Scientist: This site on a bacterial AraC-like DNA-binding protein mixes charges of both signs with exposed nonpolar side chains, so a binder must cover the greasy patches while finding partners for the charges. Ours is a nanobody, numbered sequentially rather than by an antibody scheme.

Target: MLVNLTVPSPGRRWTVQTMAEQAAMSRTTFAFRFKETVGLSPMEYLTRWRMMLAADRLTHSRDSVSEVSLALGYESEKSFSTAFKRVMNCSPRQYSRQRKAGTNNVDVGV

Starting nanobody: QVQLVESGGGLVQAGGSLRLSCAASGRDFSDYIMGWYRQAPGKQRELVAAISSSGRTKYGDFVKGRFTISRGNAKNTVYLQMNSLSVEDTAVYYCAAHPPGAGSFEEFPEDDIEYWGQGTQVTVSS

Structure prediction before any mutation:
């Protein structure tokens, strides 16, 4: 699945609805089948995948946390940081700082 | 301890109005998407309204302009103003909170709601 880091309009690219349409299912049926097969809901899967892309961009580019959050379609840096911390167990700023310092150590607290 | 506590339910005559409140505590909800679902006996839970952290709103088709969702200044309280009620609106109304995410407001998937309230009964008599 090719991912565009330029964040699409809400609901216009890799959304639960568009995934269900590709599978020729209702959204409810798709979500049930997806969770049964993958072990995560489609929305949670997309969220985790977006956080992986964010982490990569924070490591390999000069983009700010704010620029990454906007590119991924978050309404604010705070909202992005909340999602990132939930998935990655550290803040985006802390993640970026750790990677730029050349270590893979992740602080437990933020 | 996170809690969503609904209030404002009760018995009302058809054509009447109620205002539901949801007090959210135990964490910072200011960036959460908040909403209301309802469930009548023997029916599936259905979306009534959702409001994003930036104040964007959406409603279930059955609302037809009769209900208004809003948030308090601190964003930890969510309201549902319900006008022109009919017997079809009789249900338990649940407050719901979804973490922030790209597309999460547009989708607001029931299966990914992180926190649910215990519900408040709304009964509309004819």
């Amino acid at each position: 699945m090719l991912v565009n880091l330029t964040v699409p309009s809400p609901g216009r690219r890799w959304t639960v609805q568009t995934m269900a349409e590709q599978a020729a299912m209702s959204r409810t049926t798709f979500a049930f089948r997806f969770k049964e097969t993958v072990g995560l809901s489609p929305m949670e899967y997309l969220t985790r995948w977006r956080m992986m892309l964010a982490a990569d961009r924070l490591t390999h580019s000069r983009d700010s946390v704010s620029e990454v959050s906007l590119a991924l379609g978050y309404e604010s840096e705070k909202s992005f940081s909340t999602a990132f911390k939930r998935v990655m167990n550290c803040s985006p700023r802390q993640y970026s700082r750790q990677r730029k310092a050349g270590t893979n150590n992740v602080d437990v607290g933020v | 301890q996170v809690q969503l506590v609904e209030s404002g339910g009760g018995l009302v005559q058809a054509g009447g109005s109620l205002r539901l409140s949801c007090a959210a505590s135990g964490r910072d909800f200011s960036d959460y998407i908040m909403g209301w679902y309802r469930q009548a006996p023997g029916k599936q839970r259905e979306l009534v309204a959702a409001i994003s952290s930036s104040g964007r709103t959406k409603y279930g088709d059955f609302v037809k302009g009769r209900f208004t969702i809003s948030r308090g200044n601190a964003k930890n309280t969510v309201y549902l103003q319900m006008n022109s009620l009919s017997v079809e609106d009789t249900a338990v109304y649940y407050c719901a909170a979804h973490p922030p995410g790209a597309g999460s407001f547009e989708e607001f998937p029931e299966d990914d709601i992180e926190y649910w309230g215990q519900g408040t009964q709304v009964t509309v008599s004819s």

Colleague: The structures and the effects of mutations are all computed, not measured. Each variant is made from and compared with the reference, the best design so far.

Scientist: Do the nanobody mutations S54T and P99V hurt binding?

Colleague: Yes, they are predicted to. S54 in CDR2 hydrogen-bonds to target E75, and P99 in CDR3 grazes target R86. Both replacements branch near the backbone and might disturb the loops, but the variant has no reliable placement to show this.

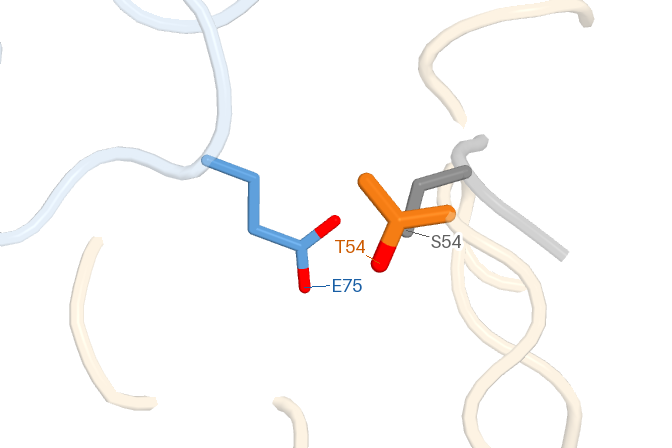
S54T beside target E75, with the old side chain gray, the new one orange and target residues blue. The close-ups each come from a single predicted structure, whose polar contacts are dashed; the text goes by what most predictions agree on, which may be fewer bonds.

Scientist: What is the expected affinity change for R56N, P100Y and E107D?

Colleague: A decrease. In the reference, R56 forms a salt bridge with target E75, and P100 rests on target S79 and T82. E107 pairs with target R27, lies against target V16 and M43, and hydrogen-bonds to the V16 backbone. Shorter residues at 56 and 107 may not reach, though the variant's pose is uncertain.

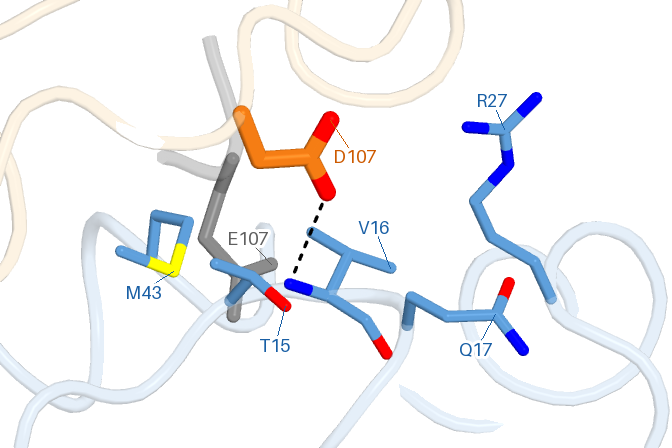
E107D with target T15, V16, Q17, R27 and M43.

Scientist: Is P109G with D111E better, worse or a tie?

Colleague: Better, by prediction, and it becomes the reference. Position 109 loses its contact with target M43, neither residue at 111 holds a steady contact, and binder A102 loses its backbone hydrogen bond to target R50. The contacts don't explain the gain.

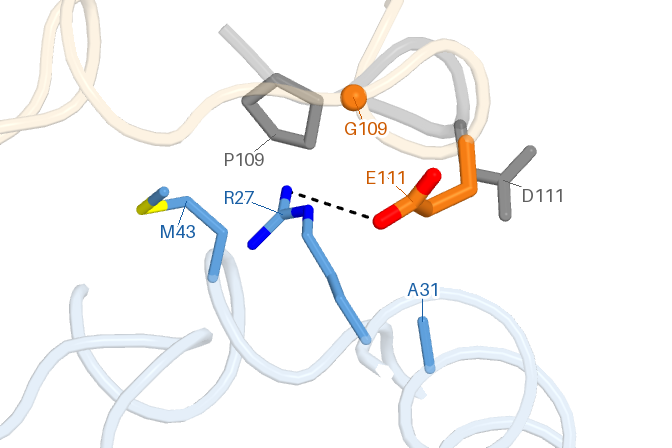
P109G and D111E with target R27, A31 and M43.

Scientist: Does combining D31M, R56N and P99Q hurt?

Colleague: Yes, modelled binding weakens. D31 in CDR1 lies against target K78 and T82, hydrogen-bonding to the latter; methionine meets target K78 and S79 without that bond. N56 only brushes target E75, and Q99 skims target E44 and R86. Binder S52 gains a hydrogen bond to E75, but the salt bridges from binder R56 and D28 disappear, plausibly costing more.

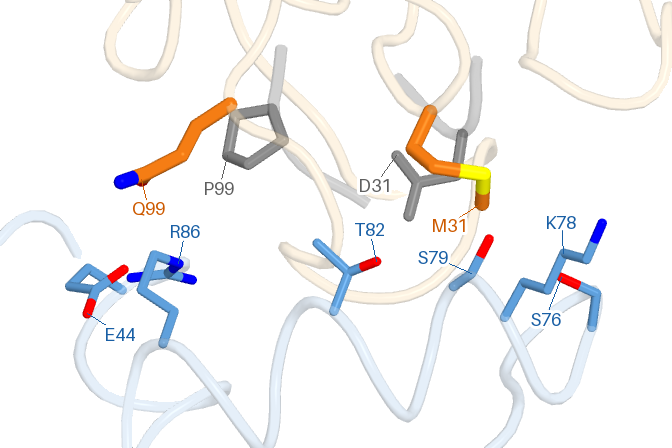
D31M and P99Q with target E44, K78, S79, T82 and R86.

Scientist: How should affinity change with P100T and D112F?

Colleague: A large decrease is predicted, with no dependable pose. The mutations remove the proline resting on target S79 and T82 and the aspartate hydrogen-bonded to target S41. Their effects can't be separated here.

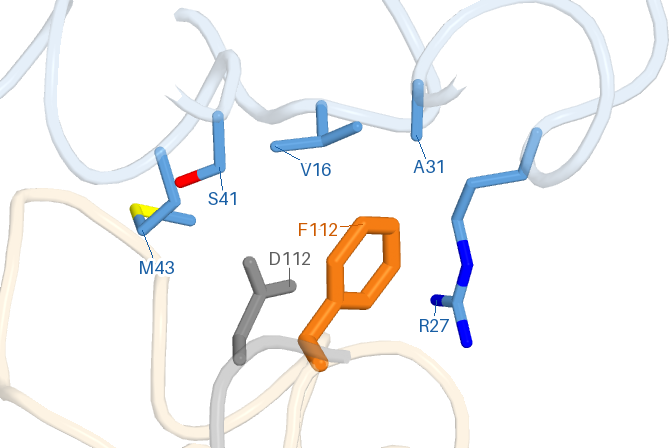
D112F with target V16, R27, A31, S41 and M43.

Scientist: How would you tag P100T with G101F: better, worse or tie?

Colleague: Worse, as computed. G101 hardly reaches target Y74, whereas phenylalanine settles against target T47 and R86. However, T100 only grazes target Y74 and S79, and neither it nor binder D31 packs against target T82. The new contacts apparently don't compensate.

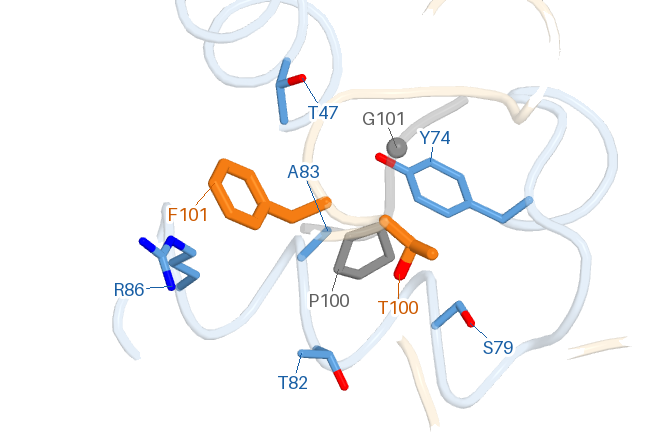
P100T and G101F with target T47, Y74, S79, T82 and R86.

Scientist: Does F108L hurt binding?

Colleague: No, it is predicted to help greatly, and it joins the reference. This CDR3 phenylalanine skims target R27 and M43, and leucine skims only R27. A smaller side chain might let the loop settle better, but the contacts offer no clear explanation.

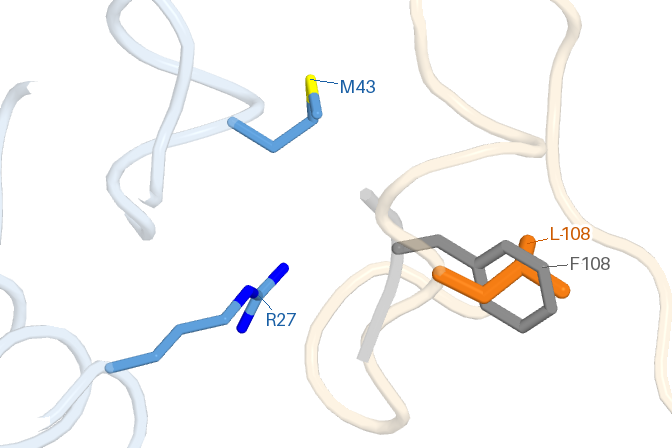
F108L with target R27 and M43.

Scientist: What affinity change is expected from R56Y and D112Y?

Colleague: A large decrease. R56 pairs with target E75, while D112 hydrogen-bonds to target S41 and now also lies against target M43. Tyrosines remove both charges and introduce rigid rings, which may fit poorly, although the variant can't be placed reliably.

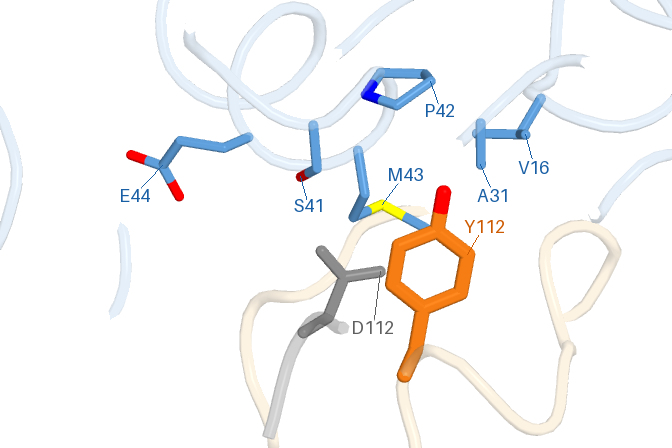
D112Y with target S41, P42, M43 and E44.

Scientist: Better, worse or tie for S54K with G101L?

Colleague: Far worse, in the prediction. The old residues only brush the target. K54 now lies along target E75 and S76 and hydrogen-bonds to the E75 backbone, while L101 meets target M43 and T47. Other hydrogen bonds appear too, though binder A102 loses contact with target G73. More contacts need not mean a better fit.

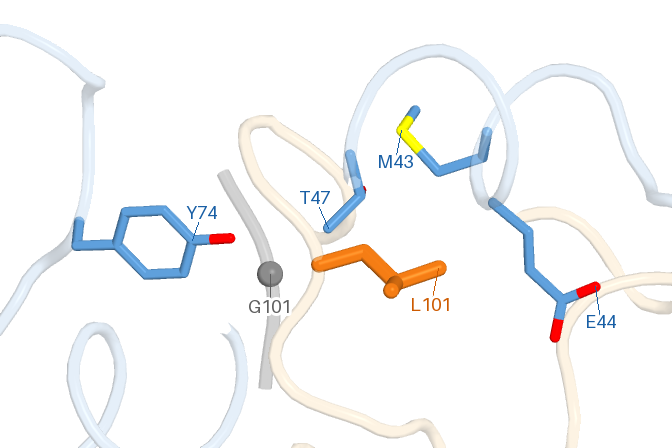
G101L with target M43, E44, T47 and Y74.

Scientist: Is S30F harmful to binding?

Colleague: Yes, predicted binding drops. Serine scarcely reaches target K78 in this reference, and phenylalanine presses against it. That added contact doesn't explain the loss, though a greasy ring may be ill suited to this charged spot.

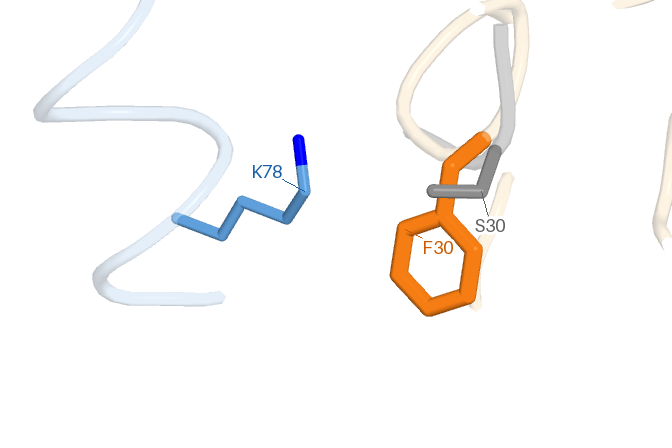
S30F with target K78.

Scientist: What should E114Y do to affinity?

Colleague: Lower it sharply, according to the prediction. Glutamate only just reaches target R86; tyrosine lies against it and hydrogen-bonds to both it and target E44. Perhaps a negative charge near that arginine is worth more than those bonds.

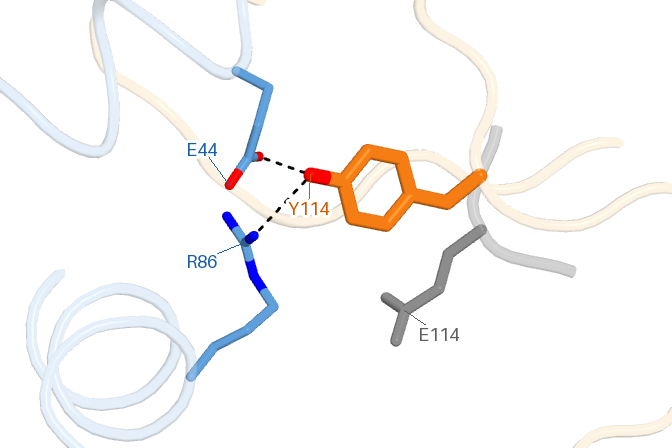
E114Y with target E44 and R86.

Scientist: Which tag fits S30N with D112T: better, worse or tie?

Colleague: Far worse, as modelled, with no trustworthy pose. S30 merely grazes target K78, while D112 engages target S41 and M43. That makes the short, branched threonine the likelier culprit, but it isn't tested alone.

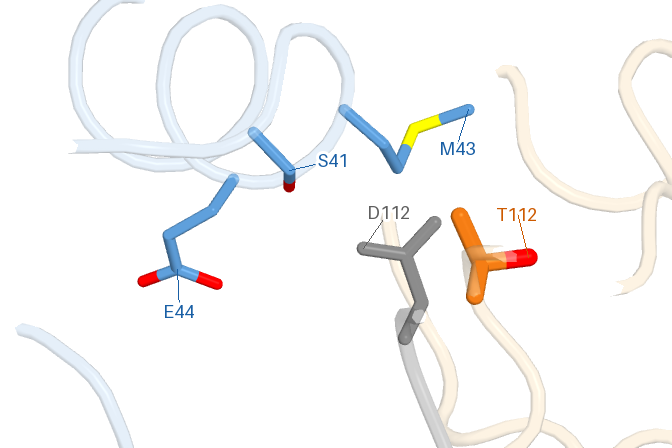
D112T with target S41, M43 and E44.

Scientist: Do S30D, S104G and E107L hurt binding?

Colleague: Yes, the predicted loss is large. The serines only brush target K78 and M43, respectively. E107 rests on target T15 and V16, hydrogen-bonds to the target backbone at V16 and Q17, and uses its own backbone to bond with target R27. Leucine's side chain can't hydrogen-bond, a plausible cause, though the new pose is unresolved.

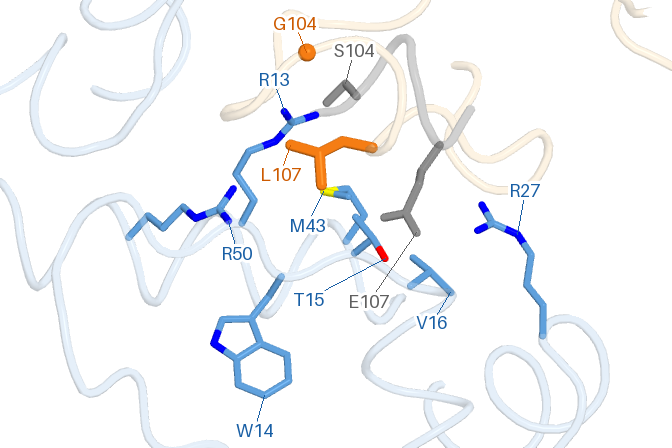
E107L and S104G with target T15, V16, R27 and M43.

Scientist: And the expected affinity change for P100R with E107V?

Colleague: A large decrease, again without a reliable placement. A long cation replaces the compact ring against target S79 and T82, and valine can't reproduce glutamate's bonds to the target backbone. Either could be responsible.

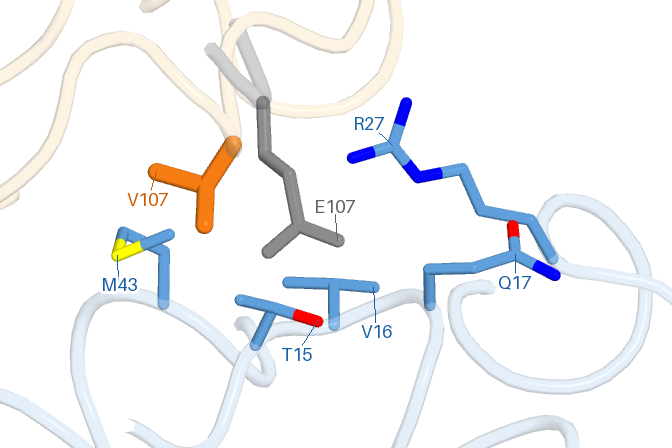
E107V with target T15, V16, Q17, R27 and M43.

Scientist: Would you call A102G better, worse or a tie?

Colleague: Far worse, by prediction. Alanine nestles against target R50, G73 and Y74; glycine makes only a backbone hydrogen bond to R50. Although CDR2 gains hydrogen bonds to target E75, the methyl group seems more valuable, whether for filling space or restraining the loop.

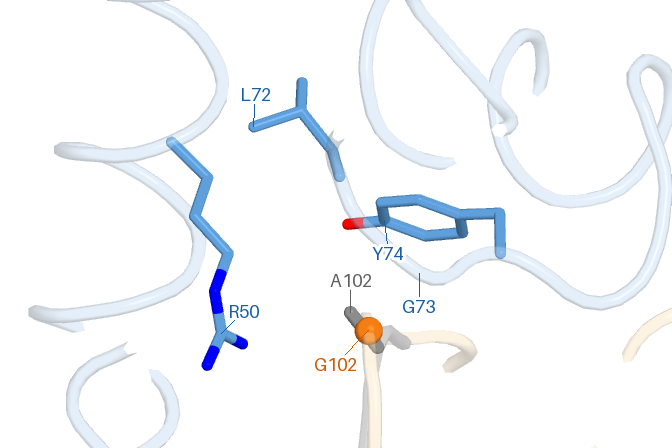
A102G with target R50, L72, G73 and Y74.

Scientist: Does the nanobody's binding suffer from R27G, D31E and D112Q?

Colleague: No, it is predicted to improve, and all three enter the reference. Binder R27 only grazes target T82, and glycine has no steady contact. The longer E31 trades a hydrogen bond to target T82 for one to target S79, and takes over from binder D28 in pairing with target K78. Q112 stays against target M43 without bonding to target S41, so that bond looks dispensable. No single mutation can be credited.

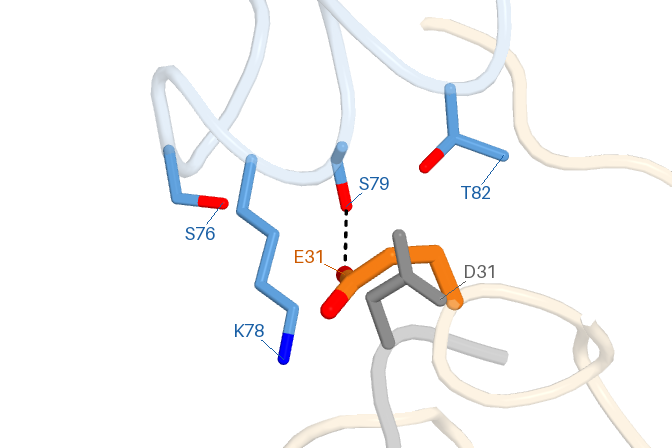
D31E with target S76, K78, S79 and T82.

Scientist: What change in affinity is expected for E31D with A102G?

Colleague: A large decrease, with an uncertain pose. This shortens the acid that reaches target K78 and S79 and removes the methyl against target R50, G73 and Y74. Since A102G fares badly alone, E31D's share is unclear.

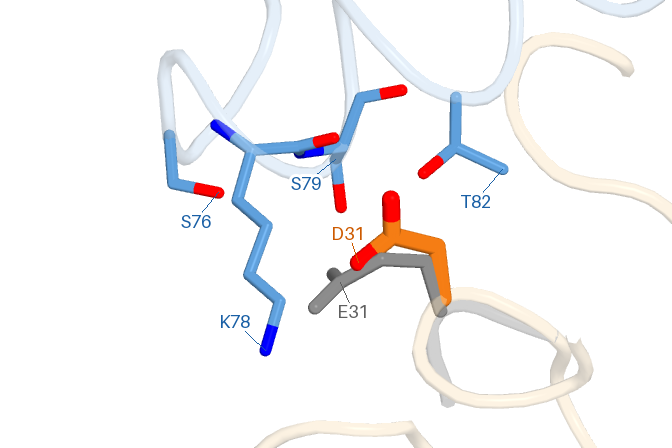
E31D, laid onto the earlier design's pose, with target S76, K78, S79 and T82.

Scientist: Which design comes out best overall?

Colleague: The one carrying R27G, D31E, F108L, P109G, D111E and D112Q. It is predicted to be far better than the start, with moderate confidence in its interface.

Final nanobody: QVQLVESGGGLVQAGGSLRLSCAASGGDFSEYIMGWYRQAPGKQRELVAAISSSGRTKYGDFVKGRFTISRGNAKNTVYLQMNSLSVEDTAVYYCAAHPPGAGSFEELGEEQIEYWGQGTQVTVSS

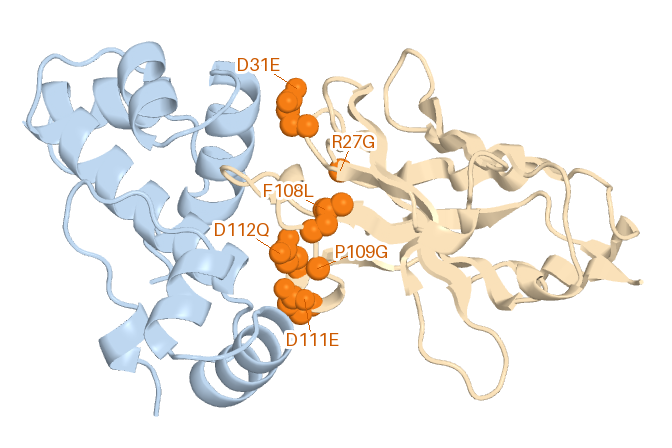
The final complex, with the target pale blue, the binder pale orange and side chains that differ from the start as orange spheres.

Scientist: So what does this target want from a binder?

Colleague: The predictions favor compact CDR3 residues: A102 against target R50, G73 and Y74 and, less directly supported, P100 against target T82 and A83. They also favor complementary charges, with E31 facing target K78, R56 facing target E75 and E114 facing target R86. E107 supplies hydrogen bonds to the target backbone at V16 and Q17, while S104 and Q112 cover target M43. At binder position 108, leucine is preferred to phenylalanine despite little contact.

Single mutations of the binder argue against glycine at 102, phenylalanine at 30 and tyrosine at 114. Combinations suggest, less firmly, keeping P100 and E107 and avoiding bulk at 101 and aromatics or threonine at 112, as large side chains can add contacts here and still lower predicted binding.